Reshaping a minibinder for a DUF177 domain-containing protein

The target, a DUF177 domain-containing protein from Bacillota, has this sequence: MVIDVRKCNAERKYTGELDFGFRGDESLIDIPFVCFSSPVQAHLFYEILEDDSVEVSGEVSFTLKGACSRCLKEIEQRISYETEALFVPQGRKAEAEDYTYRNGIVDLGEFLRDTVLFALPSALFCPEGCSAPEYNEE

The starting design is a helical minibinder of 70 residues: MNVKRAAFRLFKKLKPRLEKKDYIEFRRTIHRLYARAGGEENPKEIFEYLEKLEKEFEAAYLKKQRRKRR

A model of the two together, with the target as the first chain:
Amino acid sequence: MVIDVRKCNAERKYTGELDFGFRGDESLIDIPFVCFSSPVQAHLFYEILEDDSVEVSGEVSFTLKGACSRCLKEIEQRISYETEALFVPQGRKAEAEDYTYRNGIVDLGEFLRDTVLFALPSALFCPEGCSAPEYNEE
Amino acid sequence: MNVKRAAFRLFKKLKPRLEKKDYIEFRRTIHRLYARAGGEENPKEIFEYLEKLEKEFEAAYLKKQRRKRR
């Protein structure tokens, strides 16, 4: 998925919305017997600023299926995560947390992989609570 | 400032220096911090912890690089 900044500038349309699905990378999951049970859905907005930096913001969502980390019952959990980034044109000084783009093309691939990696939980839990003897509340 | 944004910013800053195993451990640590803080109502303590965590990851990364140079 890309944003064609040159086309946007030529058409003088500096904002846009992207709505799409992609396959989640199961190698990012470190919980045994857990997998994606849906595609990752992305709902993103972008704005091209006067200096050609591109602000991207929005949300990714997906479901995971697997064993509850406390009681081991098979469950499904929906994850929704707000995300944002700044893409700075190559040759300009970017902050350490910013992405860069070149040739007028913002490639969202790395940003989306990073977003999913950070959105993934380290454990699954029953949505209504489970009947485990104790919860760790700290 | 939002603690979730600060944590993701730190992740992106450290990403070129970390191996995949360390990315996963960083994520797990951040999730435990959110659970302990009860959401977003205690950002000051979490920011201080994020600074400590950044230093710990940098030290671990530099140590692994030296062993690999053999």

The site includes a target helix bearing Glu110, Arg113, Asp114, Leu117 and Phe118. The binder's first helix lies against it and reaches the target's Glu84, Glu97 and Tyr99. Its second helix also meets Leu117 and Phe118, along with Ser27, Asp30, Pro121 and Ser122. All structures here are computed, and every gain or loss in binding is a prediction rather than a measurement.

Each round makes substitutions in the current lead, the best design so far, and is judged against it.

In the starting design, binder Lys15 forms salt bridges with target Glu110 and Asp114, His31 rests on target Pro121, and Ala35 has no steady contact. What follows from Lys15 to Asn, His31 to Leu and Ala35 to Arg? The variant comes out behind in the prediction, with no reliable placement on the target. Losing a positive charge beside acidic residues is a plausible cause, but the substitutions cannot be judged separately.

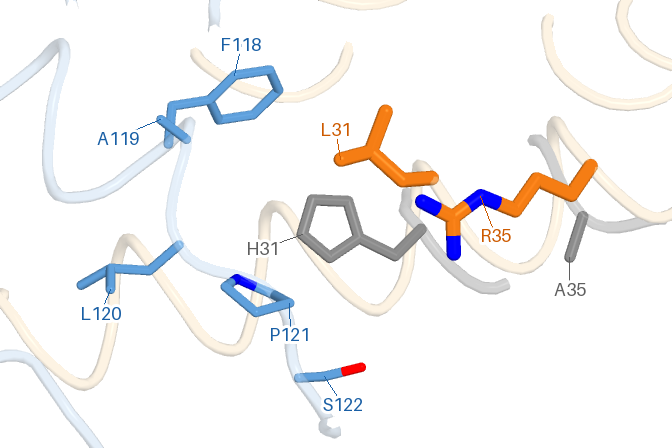
His31 to Leu and Ala35 to Arg are overlaid on the earlier pose near target Phe118, Pro121 and Ser122, with old side chains gray, new ones orange and target residues blue. In every panel, a dashed line is a polar contact in that particular model; the text counts only contacts that most of the models share.

Ile24, on the binder's second helix, lies against target Asp30. How does Ile24 to Phe fare? It is predicted to improve binding and becomes the current lead. The ring keeps the Asp30 contact and also reaches target Leu28, so the gain probably comes from covering more nonpolar surface.

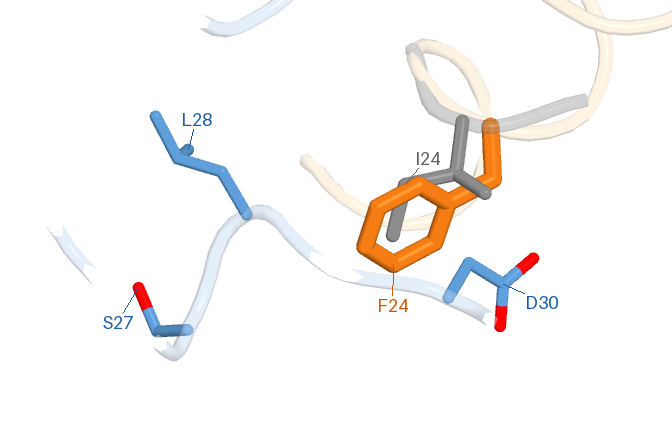
Ile24 to Phe is shown with target Ser27, Leu28 and Asp30.

On the first helix, Ala7 touches target Phe118, while Phe11 sits against target Asp114, Leu117 and Phe118. What is the effect of Ala7 to Gly with Phe11 to Met? The calculation disfavors the pair and finds no convincing bound arrangement. Glycine tends to loosen a helix, and methionine lacks the ring's broad, rigid face, so either could be responsible.

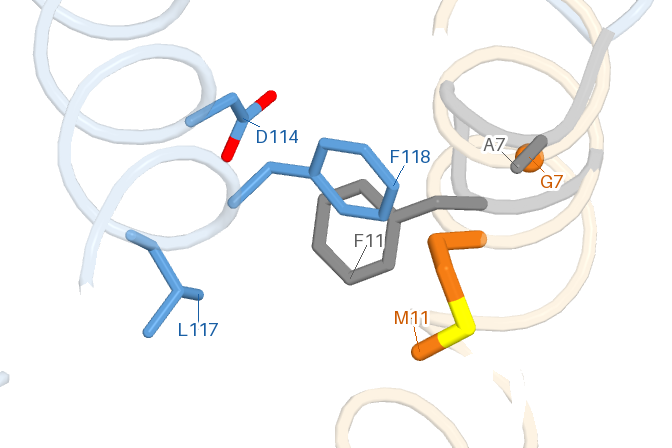
Phe11 to Met and Ala7 to Gly are shown with target Asp114, Leu117 and Phe118.

Binder Lys20 makes a hydrogen bond to target Ser27. What does Lys20 to Phe do? The prediction is about level, and the lead keeps its lysine. The ring settles against target Ser27 and Leu28, apparently trading a polar contact for packing of similar worth.

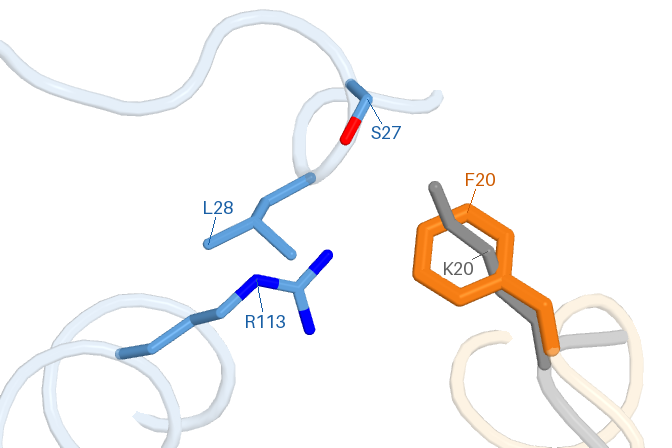
Lys20 to Phe is shown with target Ser27, Leu28 and Arg113.

The next round combines Phe11 to Tyr, Phe24 to Ile and His31 to Glu. Phe11 covers target Asp114, Leu117 and Phe118, Phe24 meets Leu28 and Asp30, and His31 touches Pro121 and hydrogen-bonds to Ser122. Where does this variant stand? It is inferior by the score, and its position on the target is uncertain. Undoing the Phe24 gain probably contributes, while the costs of the added hydroxyl and negative charge remain unknown.

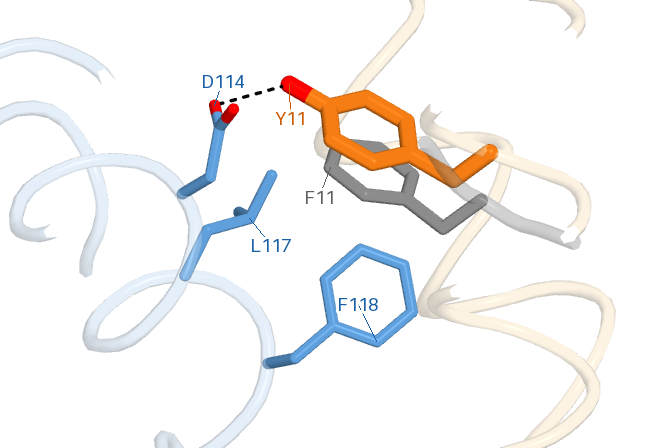
Phe11 to Tyr is shown with target Asp114, Leu117 and Phe118.

Binder Lys12 lies against target Glu97 and Tyr99 and hydrogen-bonds to the backbone of Glu84. Does Lys12 to Arg make a difference? It is predicted to stabilize the complex and is carried forward. Arginine keeps those contacts, adds a hydrogen bond to the Glu97 backbone and forms a salt bridge with Glu84, while binder Arg5 loses its own. The broad guanidinium group likely suits this acidic patch because it can serve several acceptors at once.

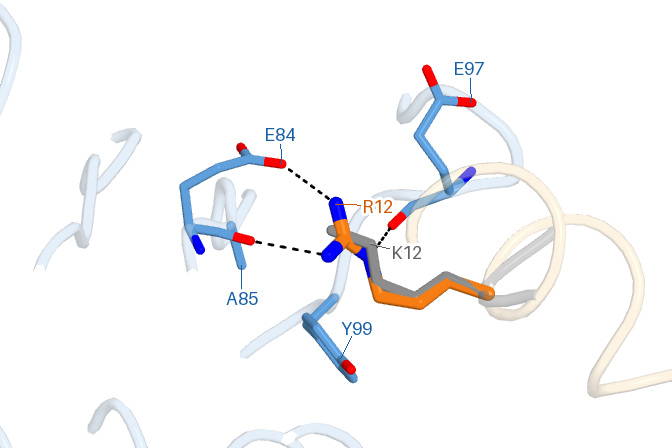
Lys12 to Arg is shown with target Glu84, Ala85, Glu97 and Tyr99.

Binder Tyr23 rests on target Leu117, whereas Tyr34 and Phe57 have no lasting contact with the target. What comes of Tyr23 to Gln, Tyr34 to Leu and Phe57 to Tyr? The set comes out ahead in the prediction and joins the lead. Gln23 still touches Leu117 and gains a hydrogen bond to target Arg113. That bond may explain the gain, though the other substitutions, still out of contact, could act through the binder's fold.

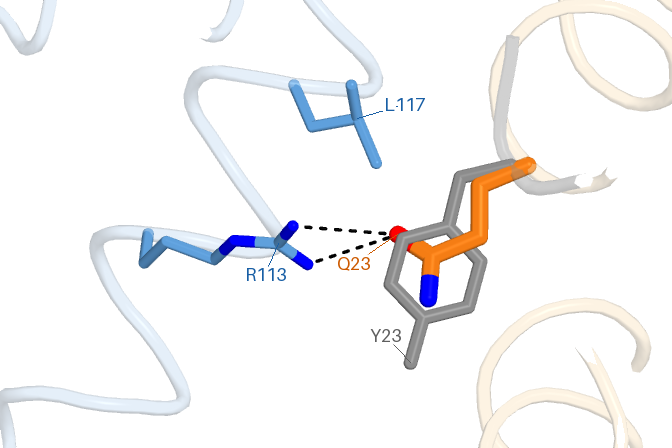
Tyr23 to Gln is shown with target Arg113 and Leu117.

Ala60, on the binder's third helix, makes no steady target contact. How does Ala60 to Met compare? The score is essentially unchanged, and the substitution is not kept. Methionine also stays clear of the target, which fits the lack of effect.

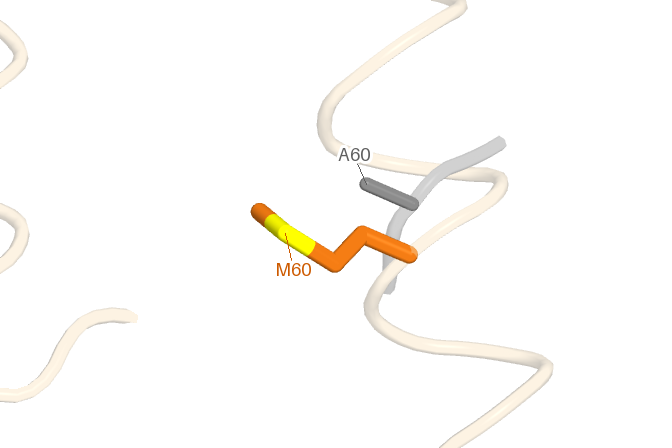
Ala60 to Met is shown, with no target residue near enough to draw.

Binder Arg12 engages target Glu84, Glu97 and Tyr99, and its neighbor Lys13 touches target Ala96. What happens with Arg12 to Asp and Lys13 to Leu? The pair is predicted to impair binding severely, and no dependable pose emerges. The likeliest reason is that aspartate brings a negative charge to an acidic patch and cannot supply arginine's hydrogen bonds, although Leu13 may share the cost.

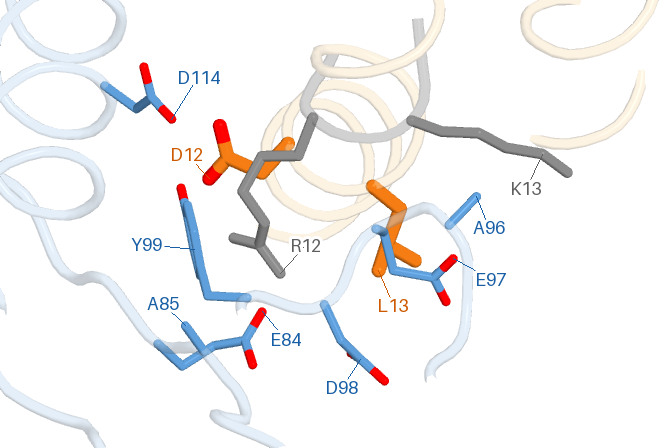
Arg12 to Asp and Lys13 to Leu are overlaid on the earlier pose near target Glu84, Ala96, Glu97 and Tyr99.

Binder Lys20 touches and hydrogen-bonds to target Ser27, while Asp22, Gly38 and Pro43 have no steady partners on the target. What is the result of Lys20 to Leu, Asp22 to Glu, Gly38 to Lys and Pro43 to Ala? The calculation favors the combination, making it the current lead. Leu20 only grazes target Ser27, Leu28, Arg113 and Leu117, and the others remain out of contact. The contacts do not explain the gain, which might reflect a steadier binder fold.

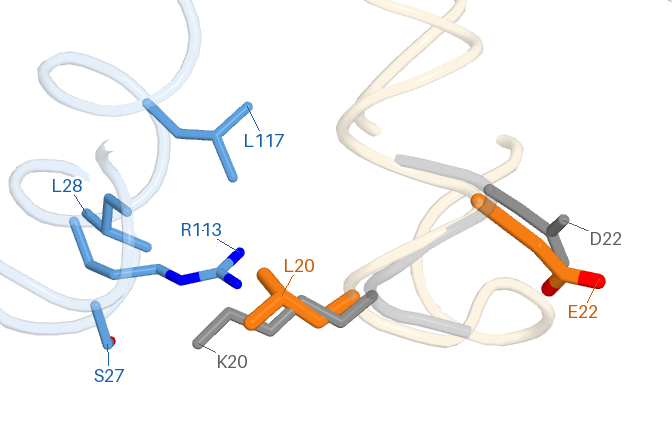
Lys20 to Leu and Asp22 to Glu are shown with target Ser27, Leu28, Arg113 and Leu117.

On the first helix, Ala7 now just brushes target Phe118, Phe8 lies against Asp114, Thr115 and Phe118, and Lys13 touches Ala96. How do Ala7 to Phe, Phe8 to Tyr and Lys13 to Arg perform? They come out far behind in the prediction. Tyr8 hydrogen-bonds to target Tyr81 and Arg13 pairs with Glu97, but Phe7 finds no steady contact. Position 8 loses Asp114 and Thr115, and binder Arg12 loses its salt bridge and hydrogen bond to Glu84. The new polar contacts seem a poor exchange for the original fit.

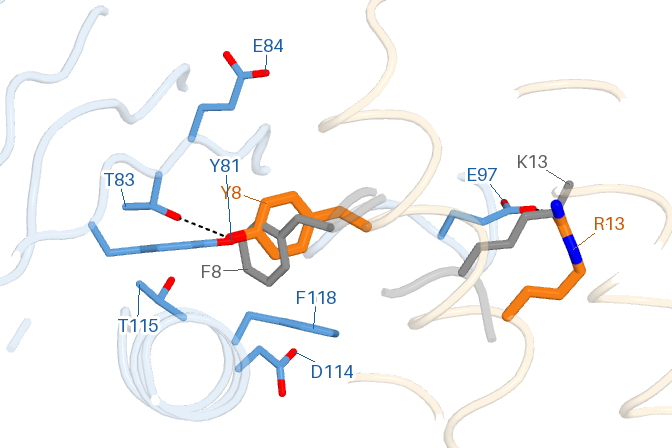
Phe8 to Tyr and Lys13 to Arg are shown with target Tyr81, Glu97, Asp114, Thr115 and Phe118.

Val3, near the binder's amino terminus, has no regular target contact. What does Val3 to Pro bring? The calculation shows about a tie, so valine stays. Proline makes no steady contact either, and is probably tolerated because the first turn of a helix does not need its backbone NH.

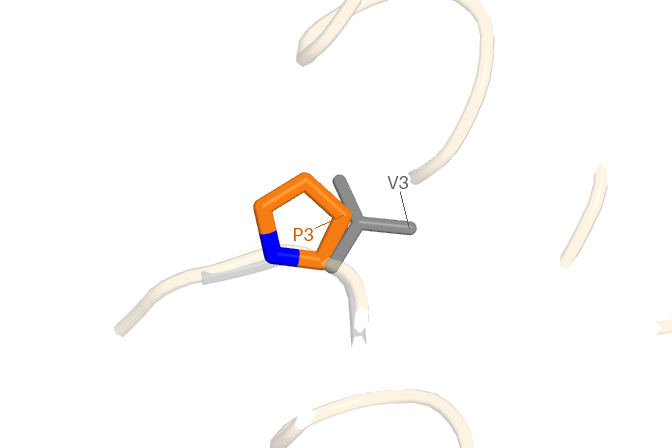
Val3 to Pro is shown, with no target residue close enough to include.

Binder Arg5 touches target Glu84, Phe8 meets Asp114, Thr115 and Phe118, and Lys15 pairs with Glu110 and Asp114 despite the like charge of nearby Arg113. What about Arg5 to Trp, Phe8 to Tyr and Lys15 to Gln? Together they are predicted to destabilize the complex greatly. Trp5 still touches Glu84, but Gln15 offers only a hydrogen bond to Asp114. Tyr8 bonds to target Tyr99 and again leaves Asp114 and Thr115, while binder Arg12 again loses its bonds to Glu84. Lost charge pairing and a shifted ring may both contribute.

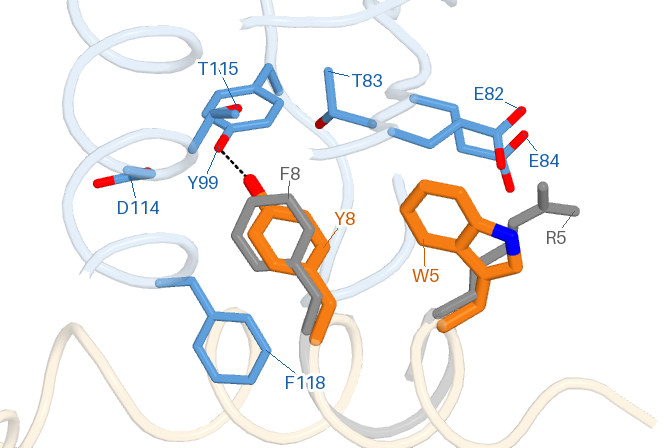
Phe8 to Tyr and Arg5 to Trp are shown with target Glu84, Tyr99, Asp114, Thr115 and Phe118.

On the second helix, Phe24 covers target Leu28 and Asp30, and Arg27 touches target Leu117 and hydrogen-bonds to the backbones of Leu28 and Leu117. What follows from Phe24 to Ala and Arg27 to Ala? The result is far inferior by the score. Ala24 scarcely reaches Leu117, and Ala27 simply rests on Phe118. The helix has probably lost much of its grip, since methyl groups replace neither the ring's surface nor arginine's hydrogen bonds.

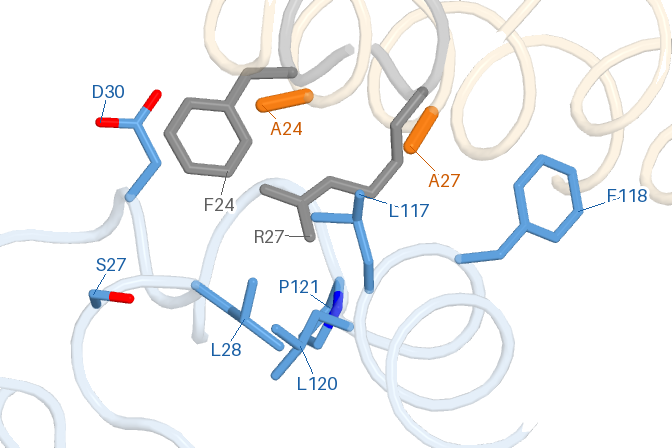
Arg27 to Ala and Phe24 to Ala are shown with target Leu28, Asp30, Leu117 and Phe118.

Binder Ile30 lies against target Phe118, and Ala60 remains away from the interface. How does Ile30 to Ala fare alongside Ala60 to Met? The pair is predicted to improve binding, and both enter the lead. Ala30 still touches Phe118, Met60 stays out of contact, and binder His31 trades Pro121 and a hydrogen bond to Ser122 for a bond to the Phe118 backbone. Met60 alone made little difference in an earlier lead, so Ala30 is the likelier cause, perhaps by letting the helix sit closer.

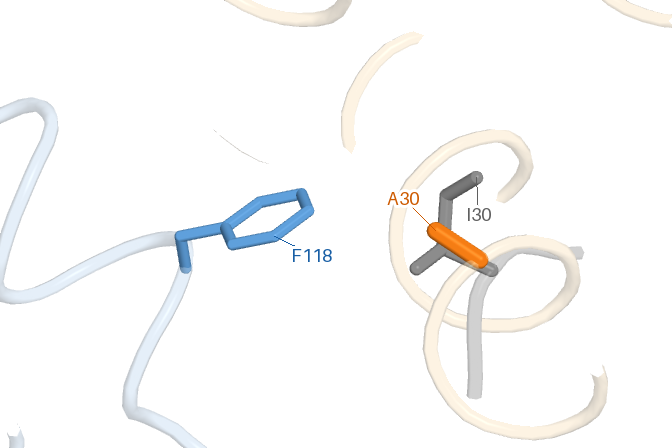
Ile30 to Ala is shown with target Phe118.

Binder Phe8 contacts target Asp114, Thr115 and Phe118, Lys13 touches Ala96, and Gln23 hydrogen-bonds to Arg113. What do Phe8 to Met, Lys13 to Ile and Gln23 to Leu produce? The calculation strongly disfavors them. Met8 meets Tyr81 and Phe118 but leaves Asp114 and Thr115, Ile13 rests on Ala96 and Glu97, and Leu23 gives up the hydrogen bond and only skims Leu117. Binder Arg12 also loses its salt bridge to Glu84. That loss accompanies every replacement of Phe8, suggesting that the ring helps position the first helix.

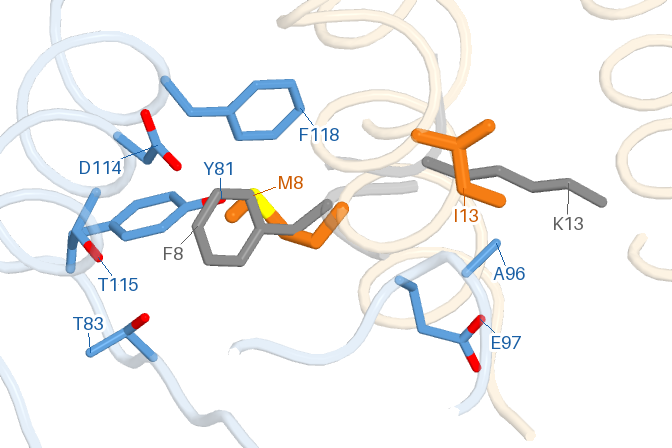
Phe8 to Met and Lys13 to Ile are shown with target Tyr81, Ala96, Glu97 and Phe118.

Binder Ala7 sits against target Phe118. What is the effect of Ala7 to Tyr alone? It is predicted to impair binding, so alanine stays. Tyrosine touches the same Phe118 and gains no new partner. The contacts give no clear explanation, though the larger ring may crowd this spot.

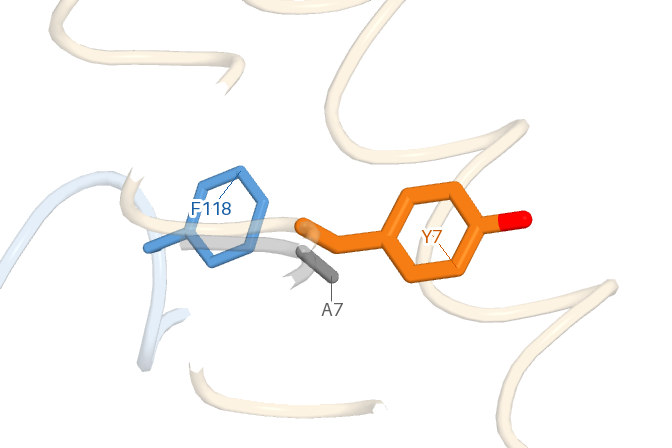
Ala7 to Tyr is shown with target Phe118.

The best design overall is the lead that acquired Ala30 and Met60. It also carries Arg12, Leu20, Glu22, Gln23, Phe24, Leu34, Lys38, Ala43 and Tyr57. It comes out far ahead of the start in the prediction, with a confidently modelled interface.

Its sequence is: MNVKRAAFRLFRKLKPRLELKEQFEFRRTAHRLLARAKGEENAKEIFEYLEKLEKEYEAMYLKKQRRKRR

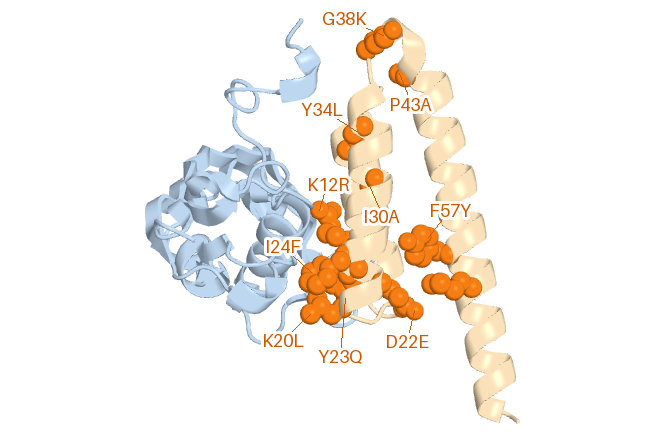
The whole final complex is shown with the target pale blue, the binder pale orange and side chains that differ from the start as orange spheres.

For this target, the predictions favor a nonpolar center around its Leu117 and Phe118, supplied by binder Phe8, Phe11 and Phe26, with small alanines at positions 7 and 30. Around that center they favor positive side chains facing the target's acids: Arg12 at Glu84 and Glu97, and Lys15 at Glu110 and Asp114. On the second helix, they favor an aromatic ring at position 24 over target Leu28, Arg27 bonding to the target backbone, and polar Gln23 beside target Arg113.

The support is most direct for Arg12, Phe24 and Ala7, where single substitutions were compared. The other preferences rest on contacts or grouped changes. The calculations argue against bulk at position 7 and, with that caution, against a negative charge at 12, a neutral residue at 15, replacing Phe8 or Phe11, and trimming positions 24 and 27 together. They favor new hydrogen bonds that preserve the central packing and the salt bridges around it.